Biochemist: The target is HicA, the toxin of a toxin-antitoxin pair from Acidobacteriaceae. Its sequence is: MKVPRSVNGIDFANHLIRRWHFVELRQTGSHIIVRTETPSRRTLSIPAHKPLRSGTFQDLLDDVAHHKGLSREDVLRDL

The binder is a nanobody, numbered sequentially along its chain, and starts as: QVQLQESGGGLVQTGGSLRLSCKASGRTSSIDTTAWSRQAPGKQREFVASINSSDGFTYYSGSVKGRFTVSRDNAKETVYLQMNDLKPEDSAVYYCAAIVVEERGTLLRRIAYWGRGTQVTVSS

A model of the two together, with the target as the first chain:
Amino acid sequence: MKVPRSVNGIDFANHLIRRWHFVELRQTGSHIIVRTETPSRRTLSIPAHKPLRSGTFQDLLDDVAHHKGLSREDVLRDL
Amino acid sequence: QVQLQESGGGLVQTGGSLRLSCKASGRTSSIDTTAWSRQAPGKQREFVASINSSDGFTYYSGSVKGRFTVSRDNAKETVYLQMNDLKPEDSAVYYCAAIVVEERGTLLRRIAYWGRGTQVTVSS
Repeated sequence: MKVPRSVNGIDFANHLIRRWHFVELRQTGSHIIVRTETPSRRTLSIPAHKPLRSGTFQDLLDDVAHHKGLSREDVLRDL
Repeated sequence: QVQLQESGGGLVQTGGSLRLSCKASGRTSSIDTTAWSRQAPGKQREFVASINSSDGFTYYSGSVKGRFTVSRDNAKETVYLQMNDLKPEDSAVYYCAAIVVEERGTLLRRIAYWGRGTQVTVSS
């Protein structure tokens, strides 16, 4: 599986909601606020850019992977 | 739209094993993820394990990783939780949940359908 080079912010948020036990709390301005309770509570702010800037995407991806105890590849499965 | 029935709970000694079943019926093709949770008396419900319908990927809480295995039999519409090396702190009502994802505008919304639960009691 290849890591995507660009991902829309809404699509990344929806991926986390579908696959990684996140729920949407609200959309504040141009950001989507999502939260997971597993393994513990963590909230992310995802810019709704089309696409996410590469650095922002990598940071968000690393945040989720670290929190969930997963590899980047695991987080991106079926994206 | 999705109904779940857990079975396989019971009384077991410390170090023992038990296999729980979660039989799904109704609109089972809409399920994105099946998850196991548990609730001990006086405690909040906590996540145990999940399995994705699309690729079978499994995810475990730290407290059960290495001891519990979640698996699926598609022909029977059943998800299992194999629990090995059971400890008294694993005693709880175990619930399965079917997670269905609904499109609401541009964002997805999760809907959970819960089973009634099955009691697991681990004696010392």

Where does it sit?

Structural biologist: On a surface spanning helices, strands and loops. Its CDR1 meets target Arg18, CDR2 reaches Trp20, His21 and Arg77, and CDR3 lies along the helix carrying Asn14. All structures and binding effects here are computed predictions, not laboratory measurements.

Biochemist: Suppose I claim that D55S, in CDR2, makes a better binder. Do you agree?

Structural biologist: I disagree; it is predicted to bind worse. Binder Asp55 forms a salt bridge with target Arg77, close to the like-charged Asp78. Serine loses the bridge and only grazes Asp78, so the attraction probably outweighs the repulsion.

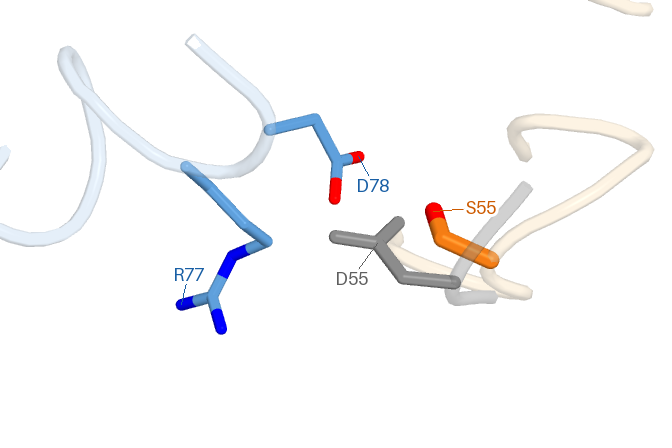
D55S beside target Arg77 and Asp78, with the old side chain gray, the new one orange and target residues blue. Each close-up shows one of several predicted models, with close polar atoms joined by dashes; the discussion ignores those that don't recur across predictions.

Biochemist: How does T33I, in CDR1, affect affinity?

Structural biologist: Predicted affinity increases, and this variant becomes the parent for what follows. Threonine hardly reaches target Arg18 and His21, whereas isoleucine rests against Arg19 and His21, a fit its larger nonpolar surface plausibly explains. Binder Arg110 also shifts from target Ile17 to Val23.

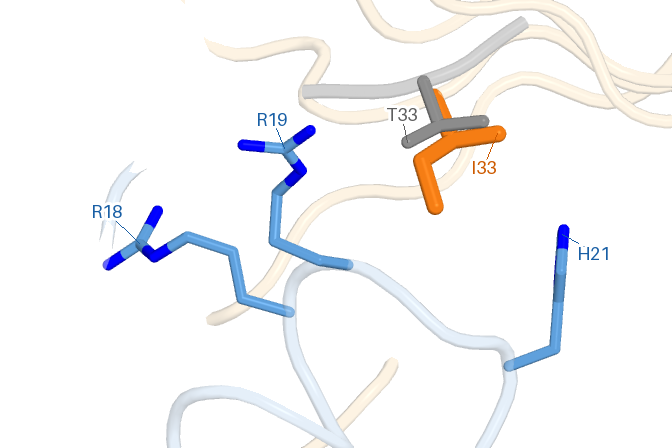
T33I with target Arg18, Arg19 and His21.

Biochemist: Would D55F/Y59W/V101A give a stronger or weaker binder?

Structural biologist: Much weaker, by prediction. Binder Phe55 trades the salt bridge to target Arg77 for packing. Trp59 keeps tyrosine's hydrogen bond to the target's Lys68 backbone but swaps Leu70 for Trp20 and Thr38. In CDR3, Ala101 still touches target Arg18. The lost bridge may contribute, but the mutations cannot be separated.

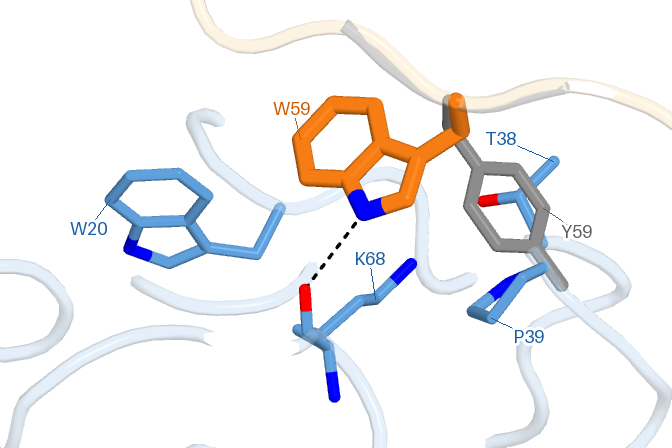
Y59W with target Trp20, Thr38, Pro39 and Lys68, the old binder overlaid on the new pose.

Biochemist: I33Y/D55E/F57I improves on the parent: agree or disagree?

Structural biologist: Disagree; it is expected to bind far worse. In the parent, these positions engage target Arg19, His21, Arg77 and the patch around Trp20. The variant cannot be placed reliably, so there are no new contacts to explain the drop.

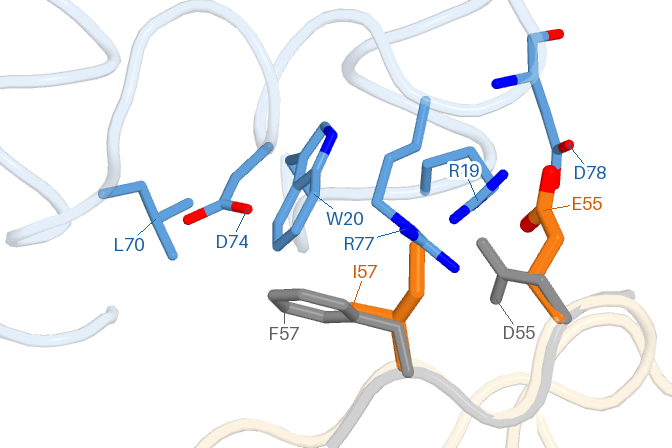
F57I and D55E overlaid on the parent's pose, near target Arg19, Trp20, Leu70 and Arg77.

Biochemist: What does D32E/L107F/L108V do to affinity?

Structural biologist: Computed affinity decreases. Binder Glu32 bridges to target Arg19 as well as Arg18, and Phe107 adds target Ile10 and Gln27 to leucine's Glu24 and Ile32. Binder Val108 exchanges target Arg18 for Ile17, while Arg110 leaves target Val23. Extra contacts need not mean a better fit.

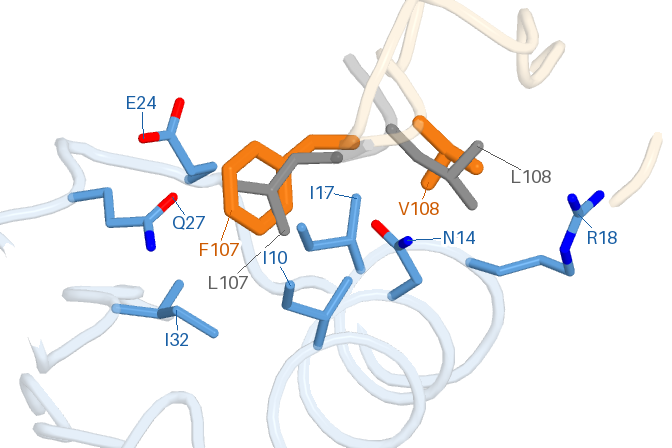
L107F and L108V among target Ile10, Asn14, Ile17, Arg18, Glu24 and Ile32.

Biochemist: With L108T alone, in CDR3, is the binder stronger or weaker?

Structural biologist: Far weaker in the model. Leucine lies against target Asn14 and Arg18. Threonine keeps the backbone hydrogen bond to Asn14 and adds another, but neither it nor binder Asp32 packs against Arg18. A polar bond apparently cannot replace leucine's nonpolar reach.

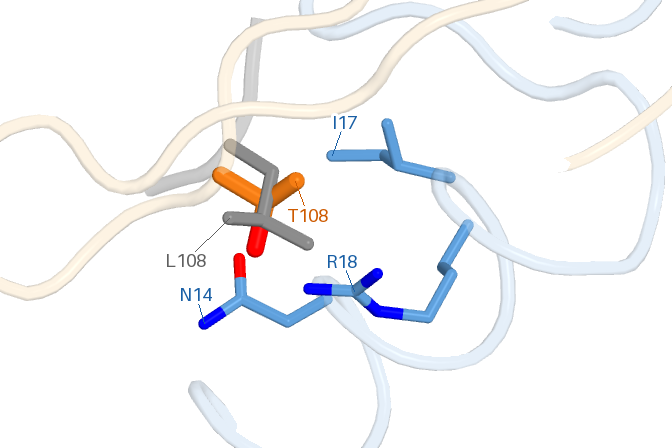
L108T with target Asn14, Ile17 and Arg18.

Biochemist: Say I claim that I33K binds better than the parent.

Structural biologist: I disagree; predicted binding is far worse. Lysine keeps target His21 and hydrogen-bonds to the Arg18 backbone, but loses the packing against Arg19. Binder Phe57 also loses target Leu70 and Asp74. A positive charge is probably unwelcome beside those arginines.

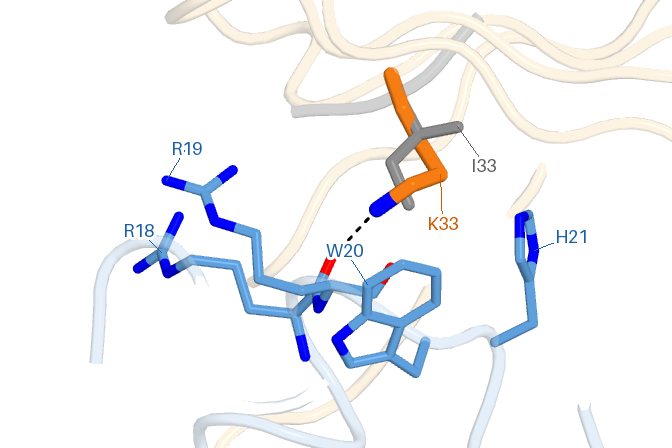
I33K with target Arg18, Arg19, Trp20 and His21.

Biochemist: Evaluate the effect of R110P, in CDR3.

Structural biologist: Modelled affinity increases, making this the new parent. Arginine hydrogen-bonds to target His21 and touches Val23. Proline gives up that bond and nestles against Ile17 and Val23. Its ring likely suits these hydrophobic residues and may also stiffen the loop.

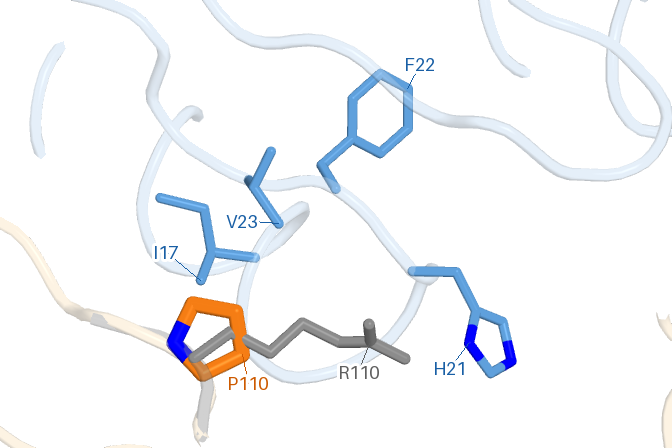
R110P with target Ile17, His21, Phe22 and Val23.

Biochemist: Would you call D32N stronger or weaker?

Structural biologist: Neither; the prediction is comparable, so the parent stays. The salt bridge to target Arg18 becomes a hydrogen bond to its backbone. Binder Val101 loses Arg18, while binder Asp55 gains a bridge to target Arg19, perhaps compensating.

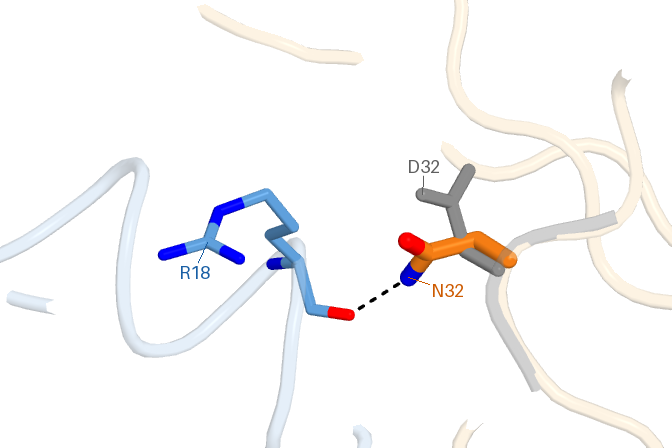
D32N beside target Arg18.

Biochemist: V101Y makes a better binder. Agree or disagree?

Structural biologist: Disagree; it is predicted to bind much worse. Valine simply leans on target Arg18. Tyrosine contacts Ile17 and Arg18 and hydrogen-bonds to their backbones, but binder Pro110 and Asp32 lose their packing there. The large ring seems to crowd out its neighbours.

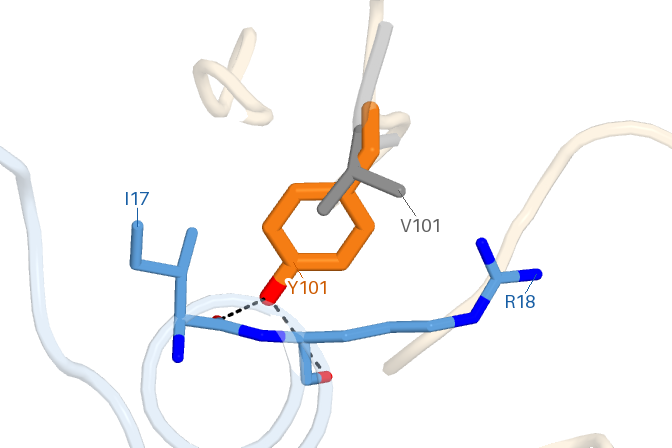
V101Y with target Ile17 and Arg18.

Biochemist: How does affinity respond to D55Y?

Structural biologist: It decreases in the model. Tyrosine lies against target Arg77 and Asp78 without aspartate's salt bridge, and binder Phe57 loses its hold on Arg77. As with serine, the missing charge is a likely cause.

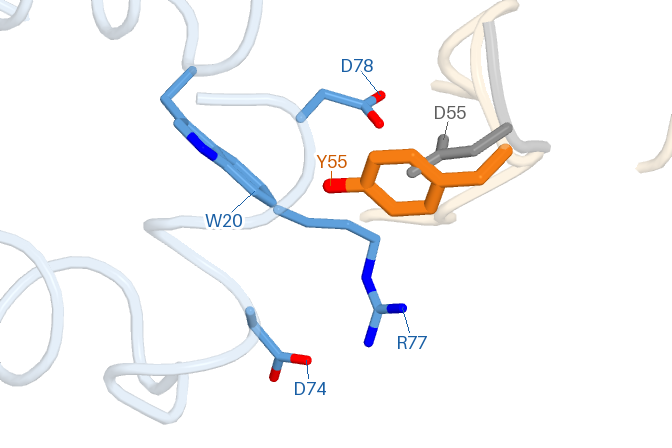
D55Y with target Trp20, Asp74, Arg77 and Asp78.

Biochemist: If N52I/R104K/T106R were made, would it be stronger or weaker?

Structural biologist: Stronger, by prediction, and all three mutations carry forward. In CDR2, Ile52 packs against target Arg19, which asparagine only brushes, and Asp55 gains a bridge to that arginine. In CDR3, Lys104 grazes target Glu24, where arginine has no steady partner. Binder Arg106 keeps threonine's contacts with target Ile10 and Asn14 but nears the positive Lys50. This variant alone cannot assign the credit.

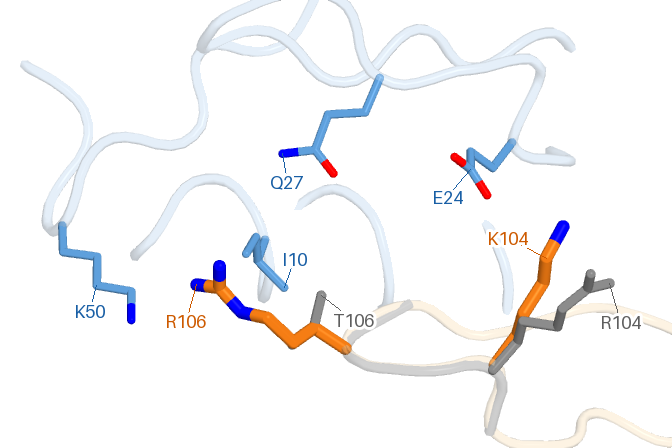
T106R and R104K with target Ile10, Glu24, Gln27 and Lys50.

Biochemist: Do you agree that F57D beats this parent?

Structural biologist: No; computed binding is far worse. Phenylalanine covers target Trp20, Leu70, Asp74 and Arg77. Aspartate instead bridges to Arg19 and Arg77, while binder Asp55 loses its own Arg77 bridge. Charge pairing seems a poor substitute for covering this partly hydrophobic patch.

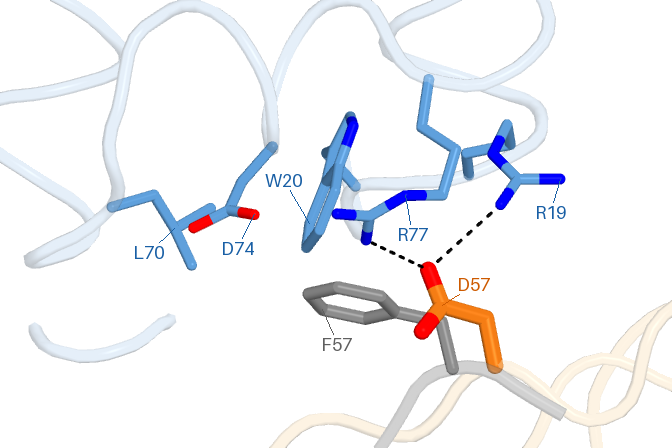
F57D with target Arg19, Trp20, Leu70, Asp74 and Arg77.

Biochemist: What is the effect of S54V, in CDR2?

Structural biologist: Nothing discernible in predicted affinity, so serine stays. Valine rests on target Asp78, which serine scarcely reaches, and the bridge to target Arg19 passes from binder Asp55 to Asp32. These shifts may cancel.

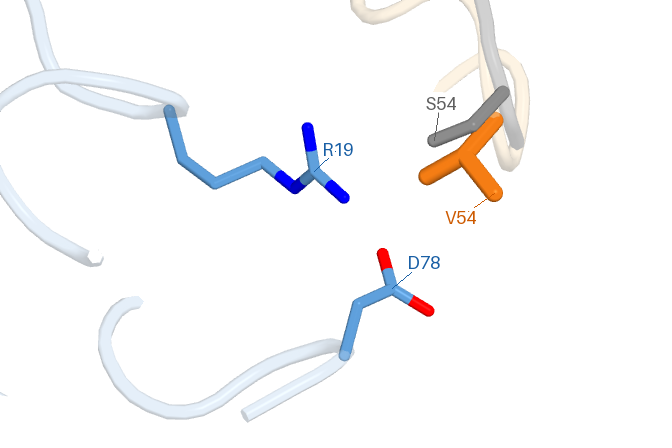
S54V with target Arg19 and Asp78.

Biochemist: Would D32S/F57A/L107M be stronger or weaker?

Structural biologist: Weaker, the model suggests. Binder Ser32 replaces the salt bridge to target Arg18 with a hydrogen bond to its backbone, and Met107 adds target Asn14 to leucine's contacts. Binder Ala57 only skims target Arg19 and Arg77. Losing the ring is a plausible cause, though it is not isolated here.

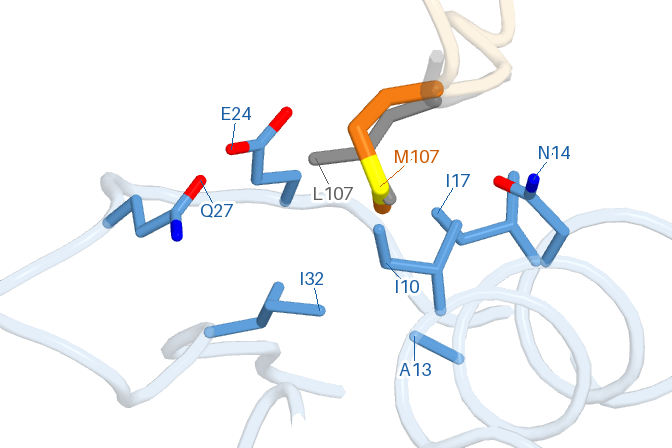
L107M among target Ile10, Asn14, Glu24 and Ile32.

Biochemist: The reversion R106T gives a better binder. Agree or disagree?

Structural biologist: Disagree; predicted binding is about equal, and the parent stands. Both residues touch target Ile10 and hydrogen-bond to Asn14 through their own backbone. Removing the charge near target Lys50 makes little difference, so the earlier gain probably owes more to N52I, R104K or both.

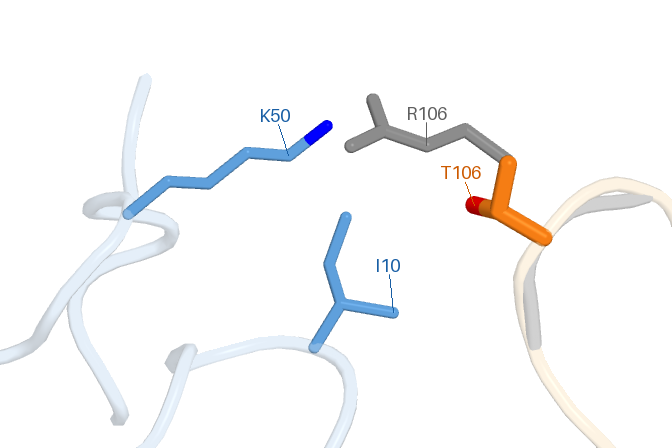
R106T with target Ile10 and Lys50.

Biochemist: Which design is best overall?

Structural biologist: T33I/N52I/R104K/T106R/R110P, which has a confidently modelled interface and is predicted to bind far better than the start. Its sequence is: QVQLQESGGGLVQTGGSLRLSCKASGRTSSIDITAWSRQAPGKQREFVASIISSDGFTYYSGSVKGRFTVSRDNAKETVYLQMNDLKPEDSAVYYCAAIVVEEKGRLLRPIAYWGRGTQVTVSS

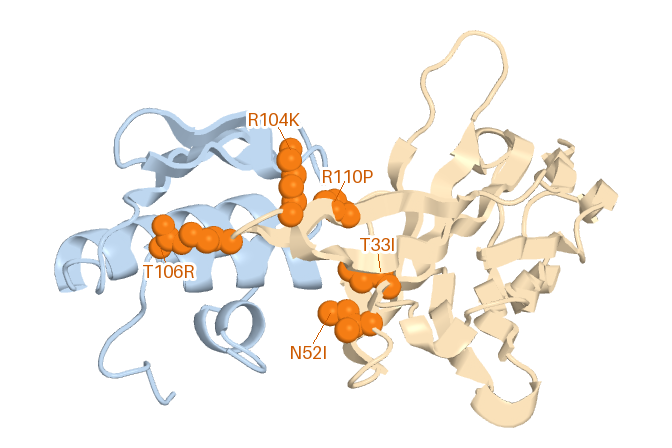
The final complex, with the target pale blue, the binder pale orange and the mutated side chains as orange spheres.

Biochemist: So what does this target want from a binder?

Structural biologist: The predictions favor nonpolar packing backed by a well-placed negative charge. That means binder Ile33 against target Arg19 and His21, probably with Ile52 alongside, and binder Phe57 over target Trp20 and Leu70. In CDR3, they favor Leu108 along the target's Asn14 helix and Pro110 against target Ile17 and Val23. Binder Asp55 supplies the charge, pairing with target Arg19 and Arg77.

Binder positions 32, 54 and 106 tolerate the single mutations tried. The predictions argue against lysine at 33, a neutral residue at 55, losing the ring at 57, a bulky aromatic at 101 or a small polar residue at 108, even when the change brings new hydrogen bonds or salt bridges.